# Fitting a nanobody to gas vesicle protein K

A helix that mixes charged, polar and greasy side chains poses an awkward chemical problem. A binder must shield the hydrocarbon from water while giving any buried polar group a partner. Our site on gas vesicle protein K, from the Terrabacteria group, is such a surface, with a loop and part of another helix alongside.

All structures and outcomes here are predictions, and none rests on a binding measurement.

Target: MKVSKIKEEAIVSRRLVVLLDELSQELQNTVELLAQLKVKGLTQEQVELILGELSAAISHLHEHTDGLDELIMDEINRFQ

Starting nanobody: EVQLVESGGGLVQPGGSLRLSCTASGMIPDTNVMGWYRQAPGNQRELAATINSRVSPIYADSVKGRFTISRDKNTVYLQMNSLKPEDTAVYYCHLLLVYSLLLDEDYWGQGTQVTVSS

This is the structural model for those sequences.
């Protein structure tokens, strides 16, 4: 017996959806780099390479999150 | 329970190729690393290659340019080209599950023999 429908979703602007999707992809990339550090048997050179990639990923996250909280607040204000 | 099933080993002449495969089954979280380690007689087990889902694979220097790791969901492959006698070893599939930065778990296959000899 099917009892419920999914509640109809409020529409988030396409621009914000795109920005949040890009952030999600950068976050997933960063989490994978963190998991690489737990791989057994890495050489010091391999650890250094992973850390370099992680540093770049952190810089990308800083860039992607800059002002994003304000854009989210702007979106919330559009519903008022 | 998580299980790993390996295949693809064998005997090959120097310069030849082999392709290893390994399938992980069970409840496998999204954050995981798959790969291959190898152990030659008298040596410690060493990393050959690992792969996640998004970031670049890691290769041991001794296999770079000759081995290619690839992945399709929970199946990992190791294409081994230009094989040398030094590549003779038991190759073990490895799955690393990372639940948090402080909690991880790993699983090993039973190993598959690769022998490179005339």
């Amino acid at each position: 017996m099917k009892v419920s429908k999914i509640k109809e979703e409020a529409i988030v602007s396409r621009r914000l959806v795109v920005l949040l999707d890009e952030l999600s992809q950068e976050l997933q990339n960063t989490v994978e780099l963190l998991a690489q550090l737990k791989v057994k048997g890495l050489t010091q050179e391999q650890v250094e390479l992973i850390l370099g990639e992680l540093s770049a990923a952190i810089s990308h996250l800083h860039e992607h999150t800059d002002g994003l909280d304000e854009l989210i607040m702007d979106e919330i204000n559009r519903f008022q | 329970e998580v299980q790993l099933v390996e295949s693809g080993g064998g005997l090959v002449q120097p310069g030849g190729s082999l392709r290893l495969s390994c399938t992980a089954s069970g409840m496998i979280p999204d954050t995981n690393v798959m790969g291959w380690y190898r152990q030659a007689p008298g040596n410690q087990r060493e990393l050959a290659a690992t792969i996640n889902s998004r970031v670049s694979p890691i290769y041991a220097d001794s296999v770079k340019g000759r081995f290619t790791i690839s992945r399709d969901k929970n199946t990992v492959y190791l294409q081994m080209n230009s094989l040398k006698p030094e590549d003779t070893a038991v190759y073990y599939c490895h799955l690393l599950l990372v639940y948090s930065l402080l909690l991880d778990e790993d699983y090993w296959g039973q190993g598959t023999q690769v022998t490179v000899s005339s």

Numbering runs sequentially along each chain, with no antibody scheme. Changed residues always belong to the binder, and the residues they contact belong to the target. Each trial is compared with the working design, the best so far.

## Trial 1: glutamine in place of Arg54

Problem: Arg54, in the CDR2 loop, lies against Gln28 and Glu32, hydrogen bonding to the first and, through its backbone, to the second. Does glutamine strengthen or weaken the predicted complex?

Solution: It weakens it. No reliable pose emerges, so the cause is uncertain.

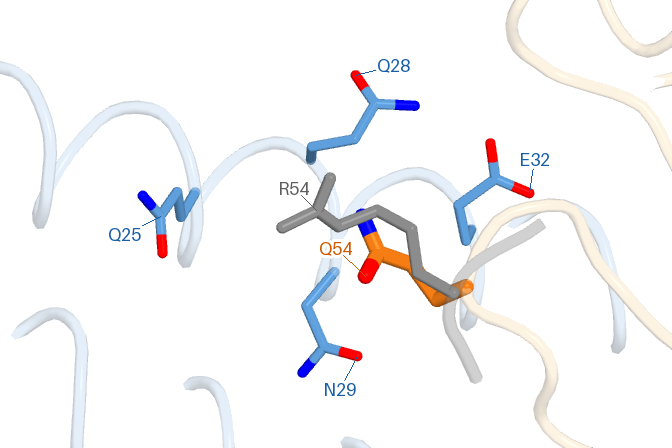
Glutamine in place of Arg54 near target Gln28 and Glu32, with the old side chain gray, the new one orange and target residues blue. In every panel, a dashed line is a polar contact in that particular model; the text follows the consensus of the predictions, so the two can differ.

## Trial 2: lysine in place of Thr31

Problem: Thr31, in CDR1, only grazes Val31 and Ala35. Is predicted binding weaker or stronger with lysine?

Solution: Weaker, with no dependable pose. A long, charged side chain may suit this nonpolar patch poorly.

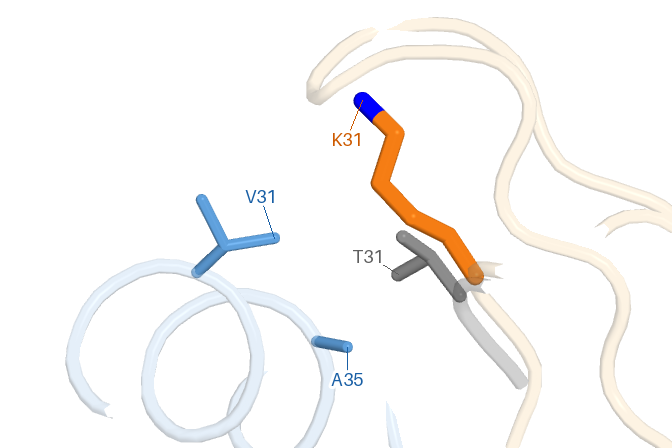
Lysine in place of Thr31, with target Val31 and Ala35.

## Trial 3: serine in place of Ile58

Problem: Ile58, in CDR2, nestles among Gln36, Leu42, Gln46 and Ile50. Should we expect serine to be a downgrade?

Solution: Yes, a large one. The pose is uncertain, but serine is probably too small and polar to cover Leu42 and Ile50.

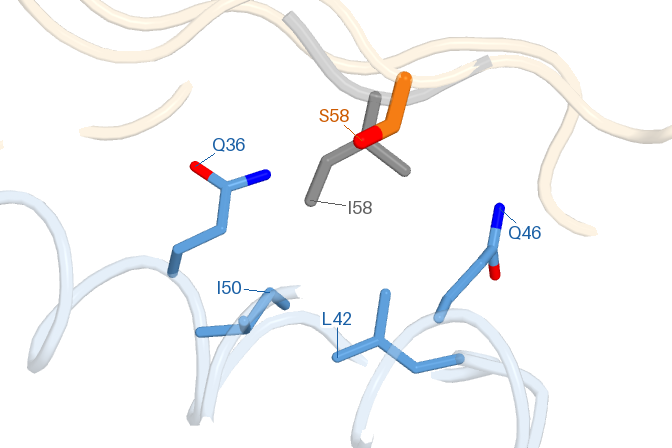
Serine in place of Ile58, with target Gln36, Leu42, Gln46 and Ile50.

## Trial 4: tryptophan in place of Asp104

Problem: Asp104, in CDR3, rests against Lys38 and forms a salt bridge with it. Is tryptophan neutral for predicted binding?

Solution: No, it is detrimental. Without a trustworthy pose, we cannot separate lost charge from added bulk.

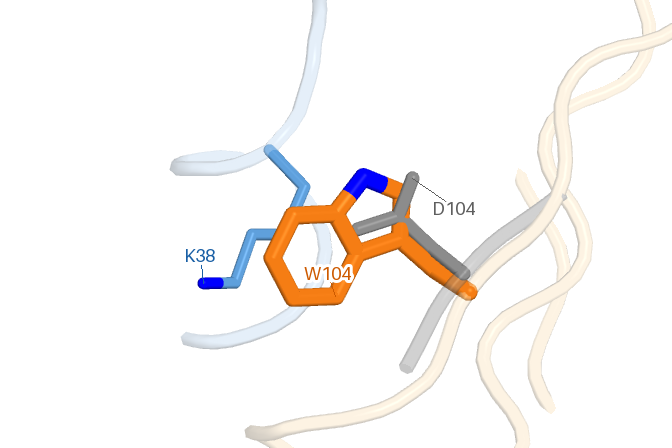
Tryptophan in place of Asp104, with target Lys38.

## Trial 5: isoleucine in place of Asn52

Problem: Asn52, in CDR2, touches Glu32 and hydrogen bonds to its backbone. Is isoleucine's predicted effect enhancing, neutral or detrimental?

Solution: Strongly enhancing, and Ile52 joins the working design. It still touches Glu32, though the hydrogen bond goes and binder Val33 leaves Ala35 and Val39. The contacts do not explain the gain; perhaps hydrocarbon is cheaper to bury here than an amide.

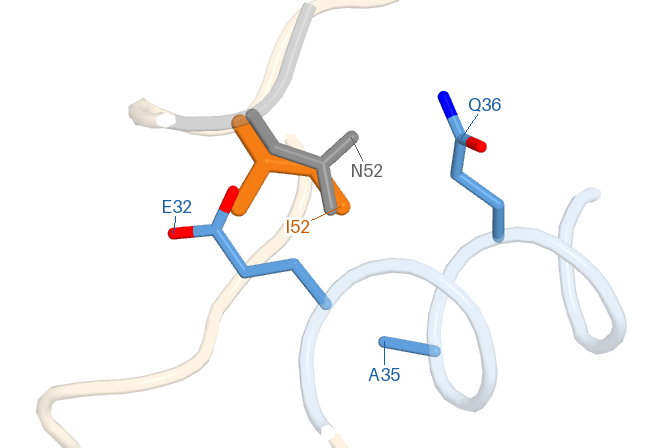
Isoleucine in place of Asn52, with target Glu32, Ala35 and Gln36.

## Trial 6: leucine in place of Arg54, glutamate in place of Asp104

Problem: Arg54 now reaches Gln25 as well as Gln28 and Glu32, while Asp104 pairs with Lys38. Do these changes strengthen or weaken the modelled complex?

Solution: They do neither, so the working design stands. Leu54 lies against Gln28, Asn29 and Glu32, and Glu104 keeps the salt bridge. New packing may offset lost hydrogen bonds.

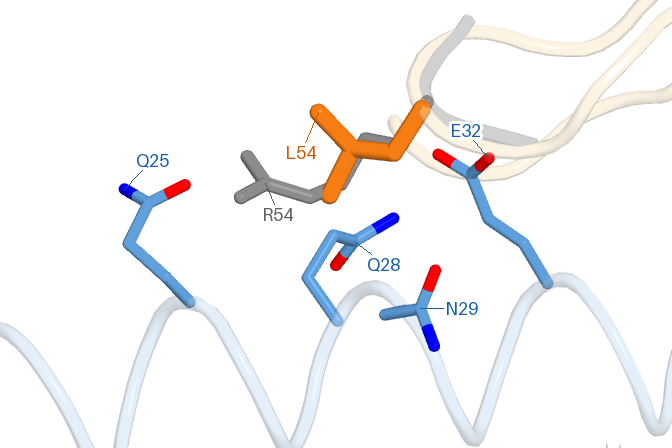
Leucine in place of Arg54, with target Gln25, Gln28, Asn29 and Glu32.

## Trial 7: glutamate in place of Arg54

Problem: Arg54 holds a positive charge near Glu32 and hydrogen bonds to Gln28. Is computed binding weaker or stronger with glutamate?

Solution: Weaker. Glu54 still meets Gln28 and Glu32, but loses Gln25 and the bond to Gln28. Repulsion between the two glutamates plausibly contributes.

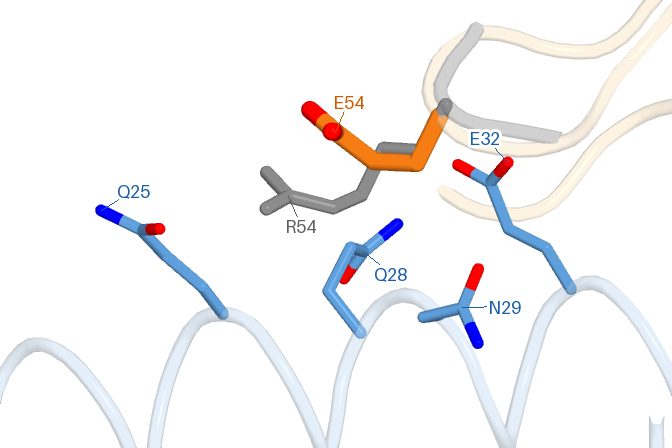
Glutamate in place of Arg54, with target Gln28 and Glu32.

## Trial 8: lysine in place of Arg54

Problem: Arg54 stretches across Gln25, Gln28 and Glu32. Is lysine a predicted downgrade?

Solution: No, essentially a lateral move, and arginine stays. Lys54 hydrogen bonds to Gln25 instead of Gln28 and keeps the backbone bond to Glu32, apparently an even trade.

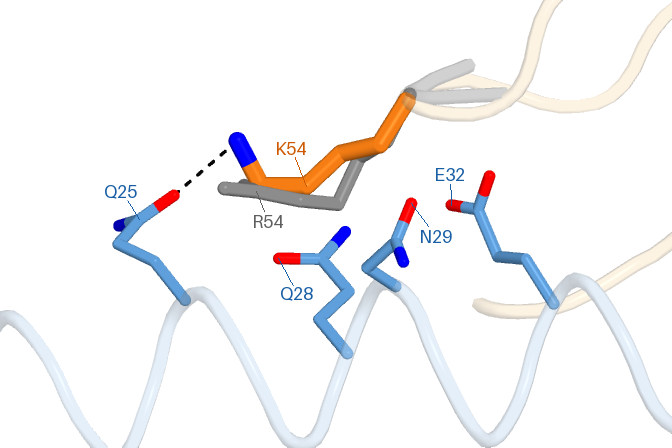
Lysine in place of Arg54, with target Gln25, Gln28 and Glu32.

## Trial 9: phenylalanine in place of Leu101

Problem: Leu101, in CDR3, sits on Leu34 and makes a backbone hydrogen bond to Lys38. Is phenylalanine neutral for predicted affinity?

Solution: No, it is beneficial, and is carried forward. Phe101 keeps both contacts and also presses against Leu37 and Lys38. The broader ring likely buries more of the helix's hydrocarbon.

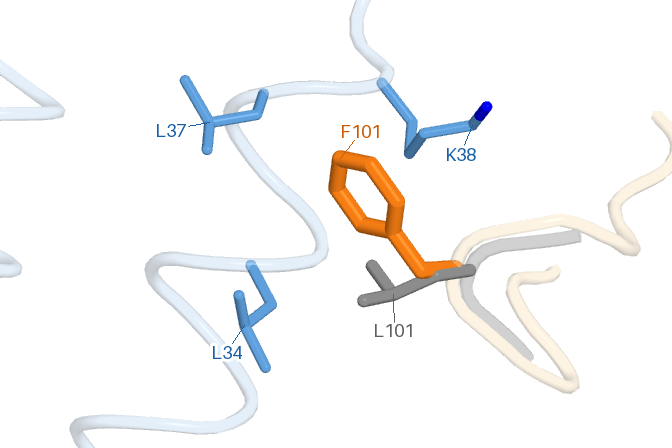
Phenylalanine in place of Leu101, with target Leu34, Leu37 and Lys38.

## Trial 10: tyrosine in place of Arg54, glutamate in place of Ile58

Problem: Arg54 engages Gln28 and Glu32, and Ile58 fills the space by Leu42 and Ile50. Is the pair's predicted effect enhancing, neutral or detrimental?

Solution: Severely detrimental. Tyr54 stays on Gln28 and Glu32 without the side-chain bond, while Glu58 trades all its packing for a hydrogen bond to Gln46. Trial 3 makes position 58 the likelier culprit, though neither change is isolated.

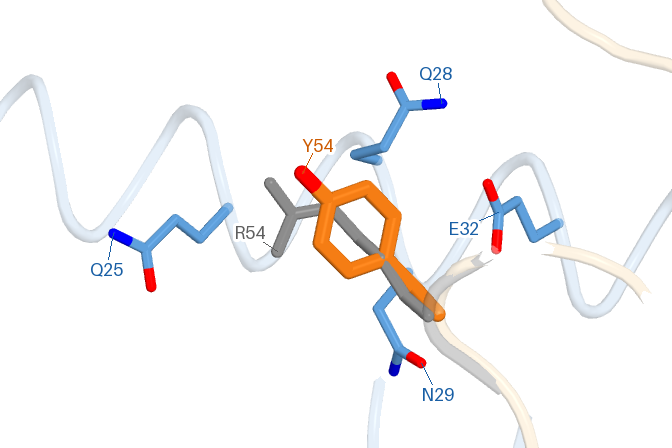
Tyrosine in place of Arg54, with target Gln28 and Glu32.

## Trial 11: asparagine in place of Ile52, glycine in place of Val55

Problem: Ile52 contacts Glu32 and Gln36. Nearby Val55 covers both plus Leu33, and its backbone bonds to Glu32. Do these changes strengthen or weaken the predicted complex?

Solution: They weaken it greatly. Asn52 touches only Gln36, Gly55 makes no lasting contact, and binder Ser53 loses its backbone bond to Glu32. Undoing trial 5 probably hurts, and glycine may loosen the loop further.

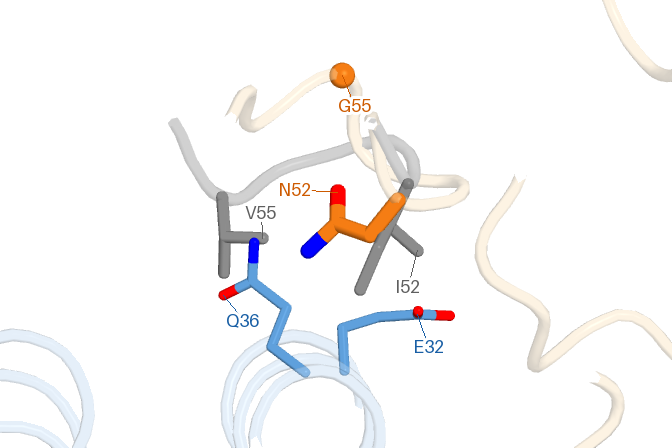
Glycine in place of Val55 and asparagine in place of Ile52, with the old binder laid onto the new pose by target Glu32 and Gln36.

## Trial 12: arginine in place of Ser56, serine in place of Asp104

Problem: Ser56, in CDR2, bonds to Gln36 through its backbone, and Asp104 pairs with Lys38. Is modelled binding weaker or stronger after both changes?

Solution: Neither, and we keep neither change. Arg56 retains the backbone bond and adds a salt bridge to Glu53, while Ser104 hardly reaches Lys38. One ion pair may simply replace another.

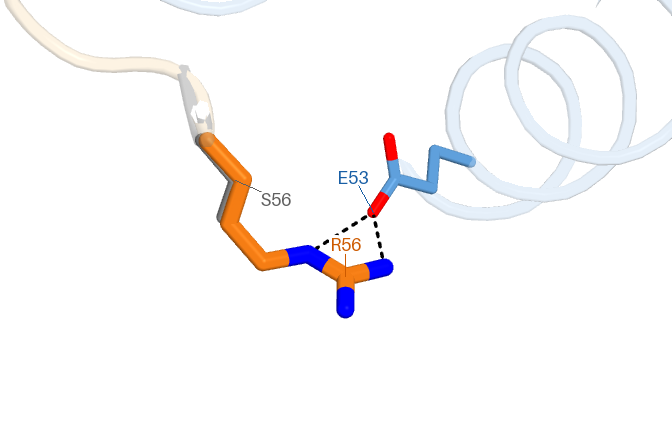
Arginine in place of Ser56, with target Glu53.

## Trial 13: valine in place of Thr50

Problem: Thr50, in CDR2, leans on Val39 in the target's loop. Is valine expected to be a downgrade?

Solution: No, it is about level, and threonine stays. The similarly shaped valine makes the same contact, suggesting that the hydroxyl matters little.

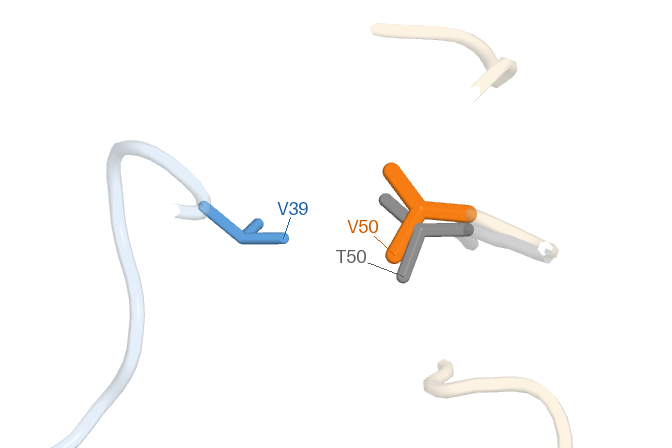
Valine in place of Thr50, with target Val39.

## Trial 14: glycine in place of Arg54

Problem: Arg54 contacts Gln28 and Glu32 with both packing and hydrogen bonds. Is glycine neutral for predicted binding?

Solution: No, it is detrimental. Gly54 merely brushes Asn29 and Glu32, and binder positions 53 to 55 all lose their backbone bonds to Glu32. A side chain here may help hold the loop in shape.

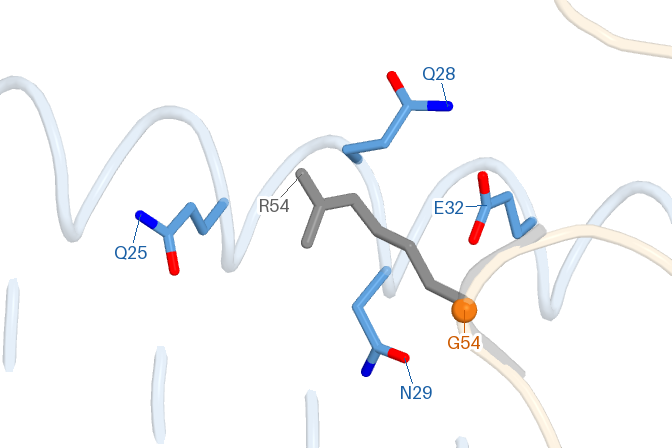
Glycine in place of Arg54, with target Gln28, Asn29 and Glu32.

## Trial 15: threonine in place of Val33, proline in place of Val98

Problem: Val33 in CDR1 and Val98 in CDR3 both rest on Ala35. Is the pair's computed effect enhancing, neutral or detrimental?

Solution: Heavily detrimental. Thr33 only skims Ala35 and Val39, while Pro98 touches Ala35 and Lys38. These shifts hardly explain so large a loss; proline might strain CDR3, or the hydroxyl might resist burial.

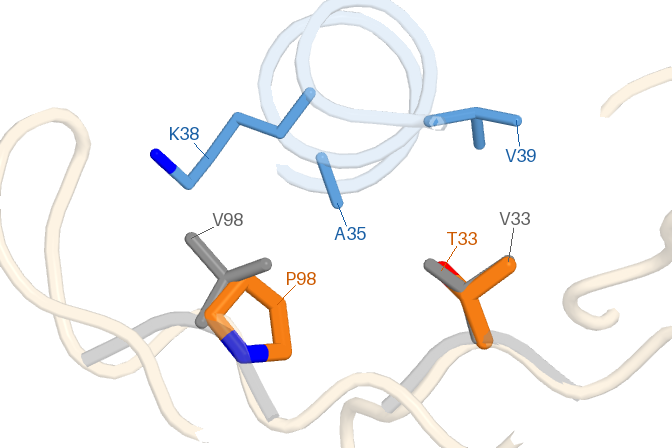
Proline in place of Val98 and threonine in place of Val33, with target Ala35, Lys38 and Val39.

## Trial 16: leucine in place of Ile52

Problem: Ile52 lies against Glu32 and Gln36. Does leucine strengthen or weaken the predicted complex?

Solution: It does neither, so isoleucine stays. Leu52 touches the same residues, suggesting that nonpolar bulk matters more than exact branching.

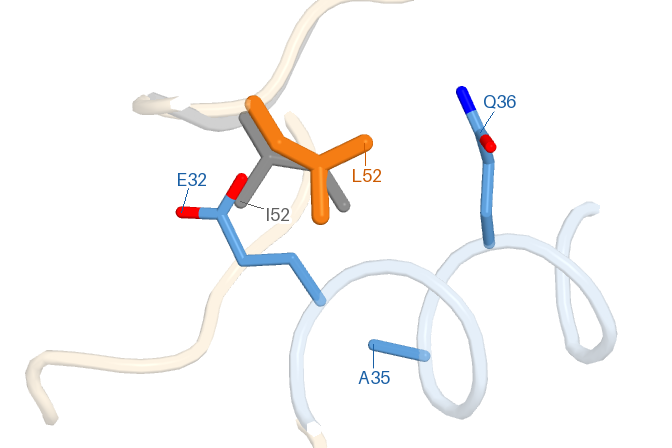
Leucine in place of Ile52, with target Glu32, Ala35 and Gln36.

## Trial 17: isoleucine in place of Arg54, tyrosine in place of Val98

Problem: Arg54 engages Gln28 and Glu32, while Val98 touches only Ala35. Is predicted binding weaker or stronger with both changes?

Solution: Stronger, and both enter the working design. Ile54 covers Gln28, Asn29 and Glu32 and keeps the backbone bond. Tyr98 spreads over Val31, Leu34, Ala35 and Lys38. That wider coverage is an appealing explanation, but neither change is tested alone.

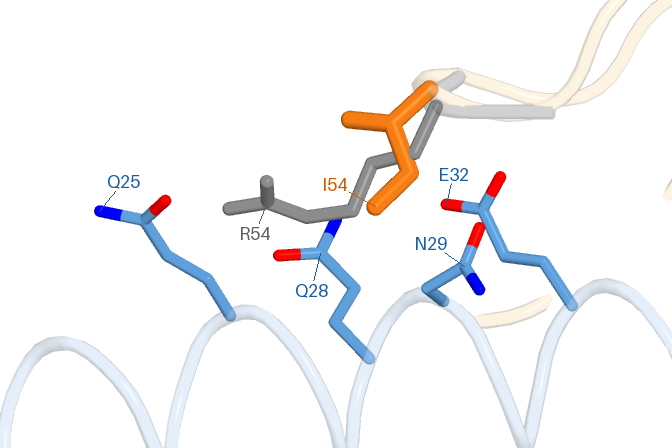
Isoleucine in place of Arg54, with target Gln28, Asn29 and Glu32.

## Trial 18: alanine in place of Val55

Problem: Val55 fits against Glu32, Leu33 and Gln36. Is alanine a predicted downgrade?

Solution: Yes. Ala55 keeps the backbone bond to Glu32 but loses the packing, probably because one methyl group cannot reach far enough.

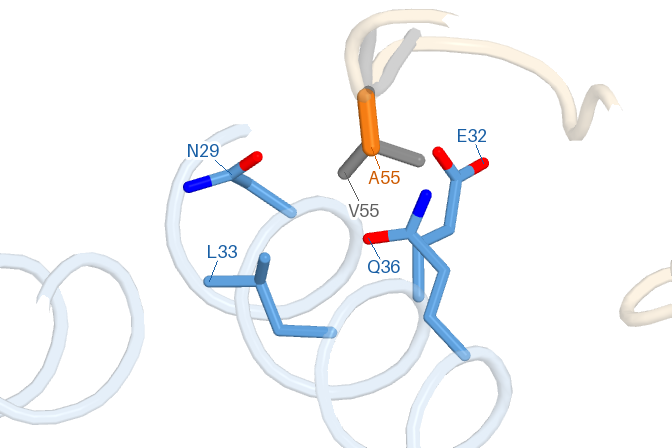
Alanine in place of Val55, with target Glu32, Leu33 and Gln36.

## What this target wants

The best design comes from trial 17 and carries Ile52, Ile54, Tyr98 and Phe101. Its interface is modelled with confidence, and it is predicted to bind far better than the start.

Final nanobody: EVQLVESGGGLVQPGGSLRLSCTASGMIPDTNVMGWYRQAPGNQRELAATIISIVSPIYADSVKGRFTISRDKNTVYLQMNSLKPEDTAVYYCHLLLYYSFLLDEDYWGQGTQVTVSS

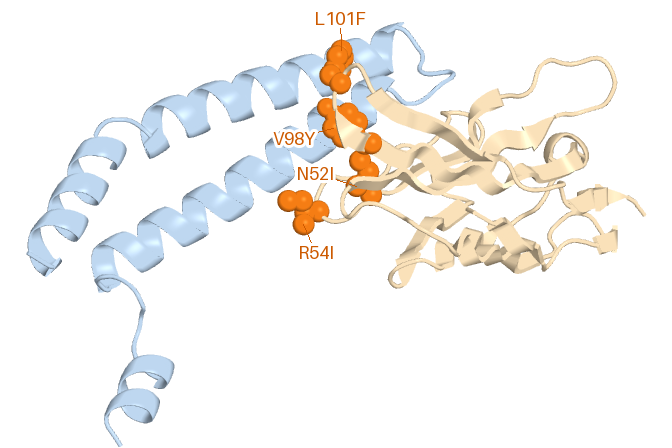
The final complex, with the target pale blue, the binder pale orange and side chains that differ from the start as orange spheres.

The predictions favor nonpolar side chains in CDR2: isoleucine or leucine at 52, valine at 55, and isoleucine at 58 against the target's Leu42 and Ile50. The loop's backbone supplies hydrogen bonds to the target's Glu32, Gln36 and Gln46. Binder position 54 accepts arginine or lysine and, in paired changes, leucine or isoleucine.

In CDR3, they favor phenylalanine at 101 and, less certainly, tyrosine at 98, covering the target helix from Val31 to Lys38. Binder Asp104 and Asp106 pair with the target's Lys38 and Lys40, while framework Tyr37 and Leu47 meet its loop.

The predictions argue against asparagine at binder position 52; glutamine, glutamate or glycine at 54; lysine at 31; and tryptophan at 104. They also discourage shrinking Val55, making position 58 polar, or combining threonine at 33 with proline at 98.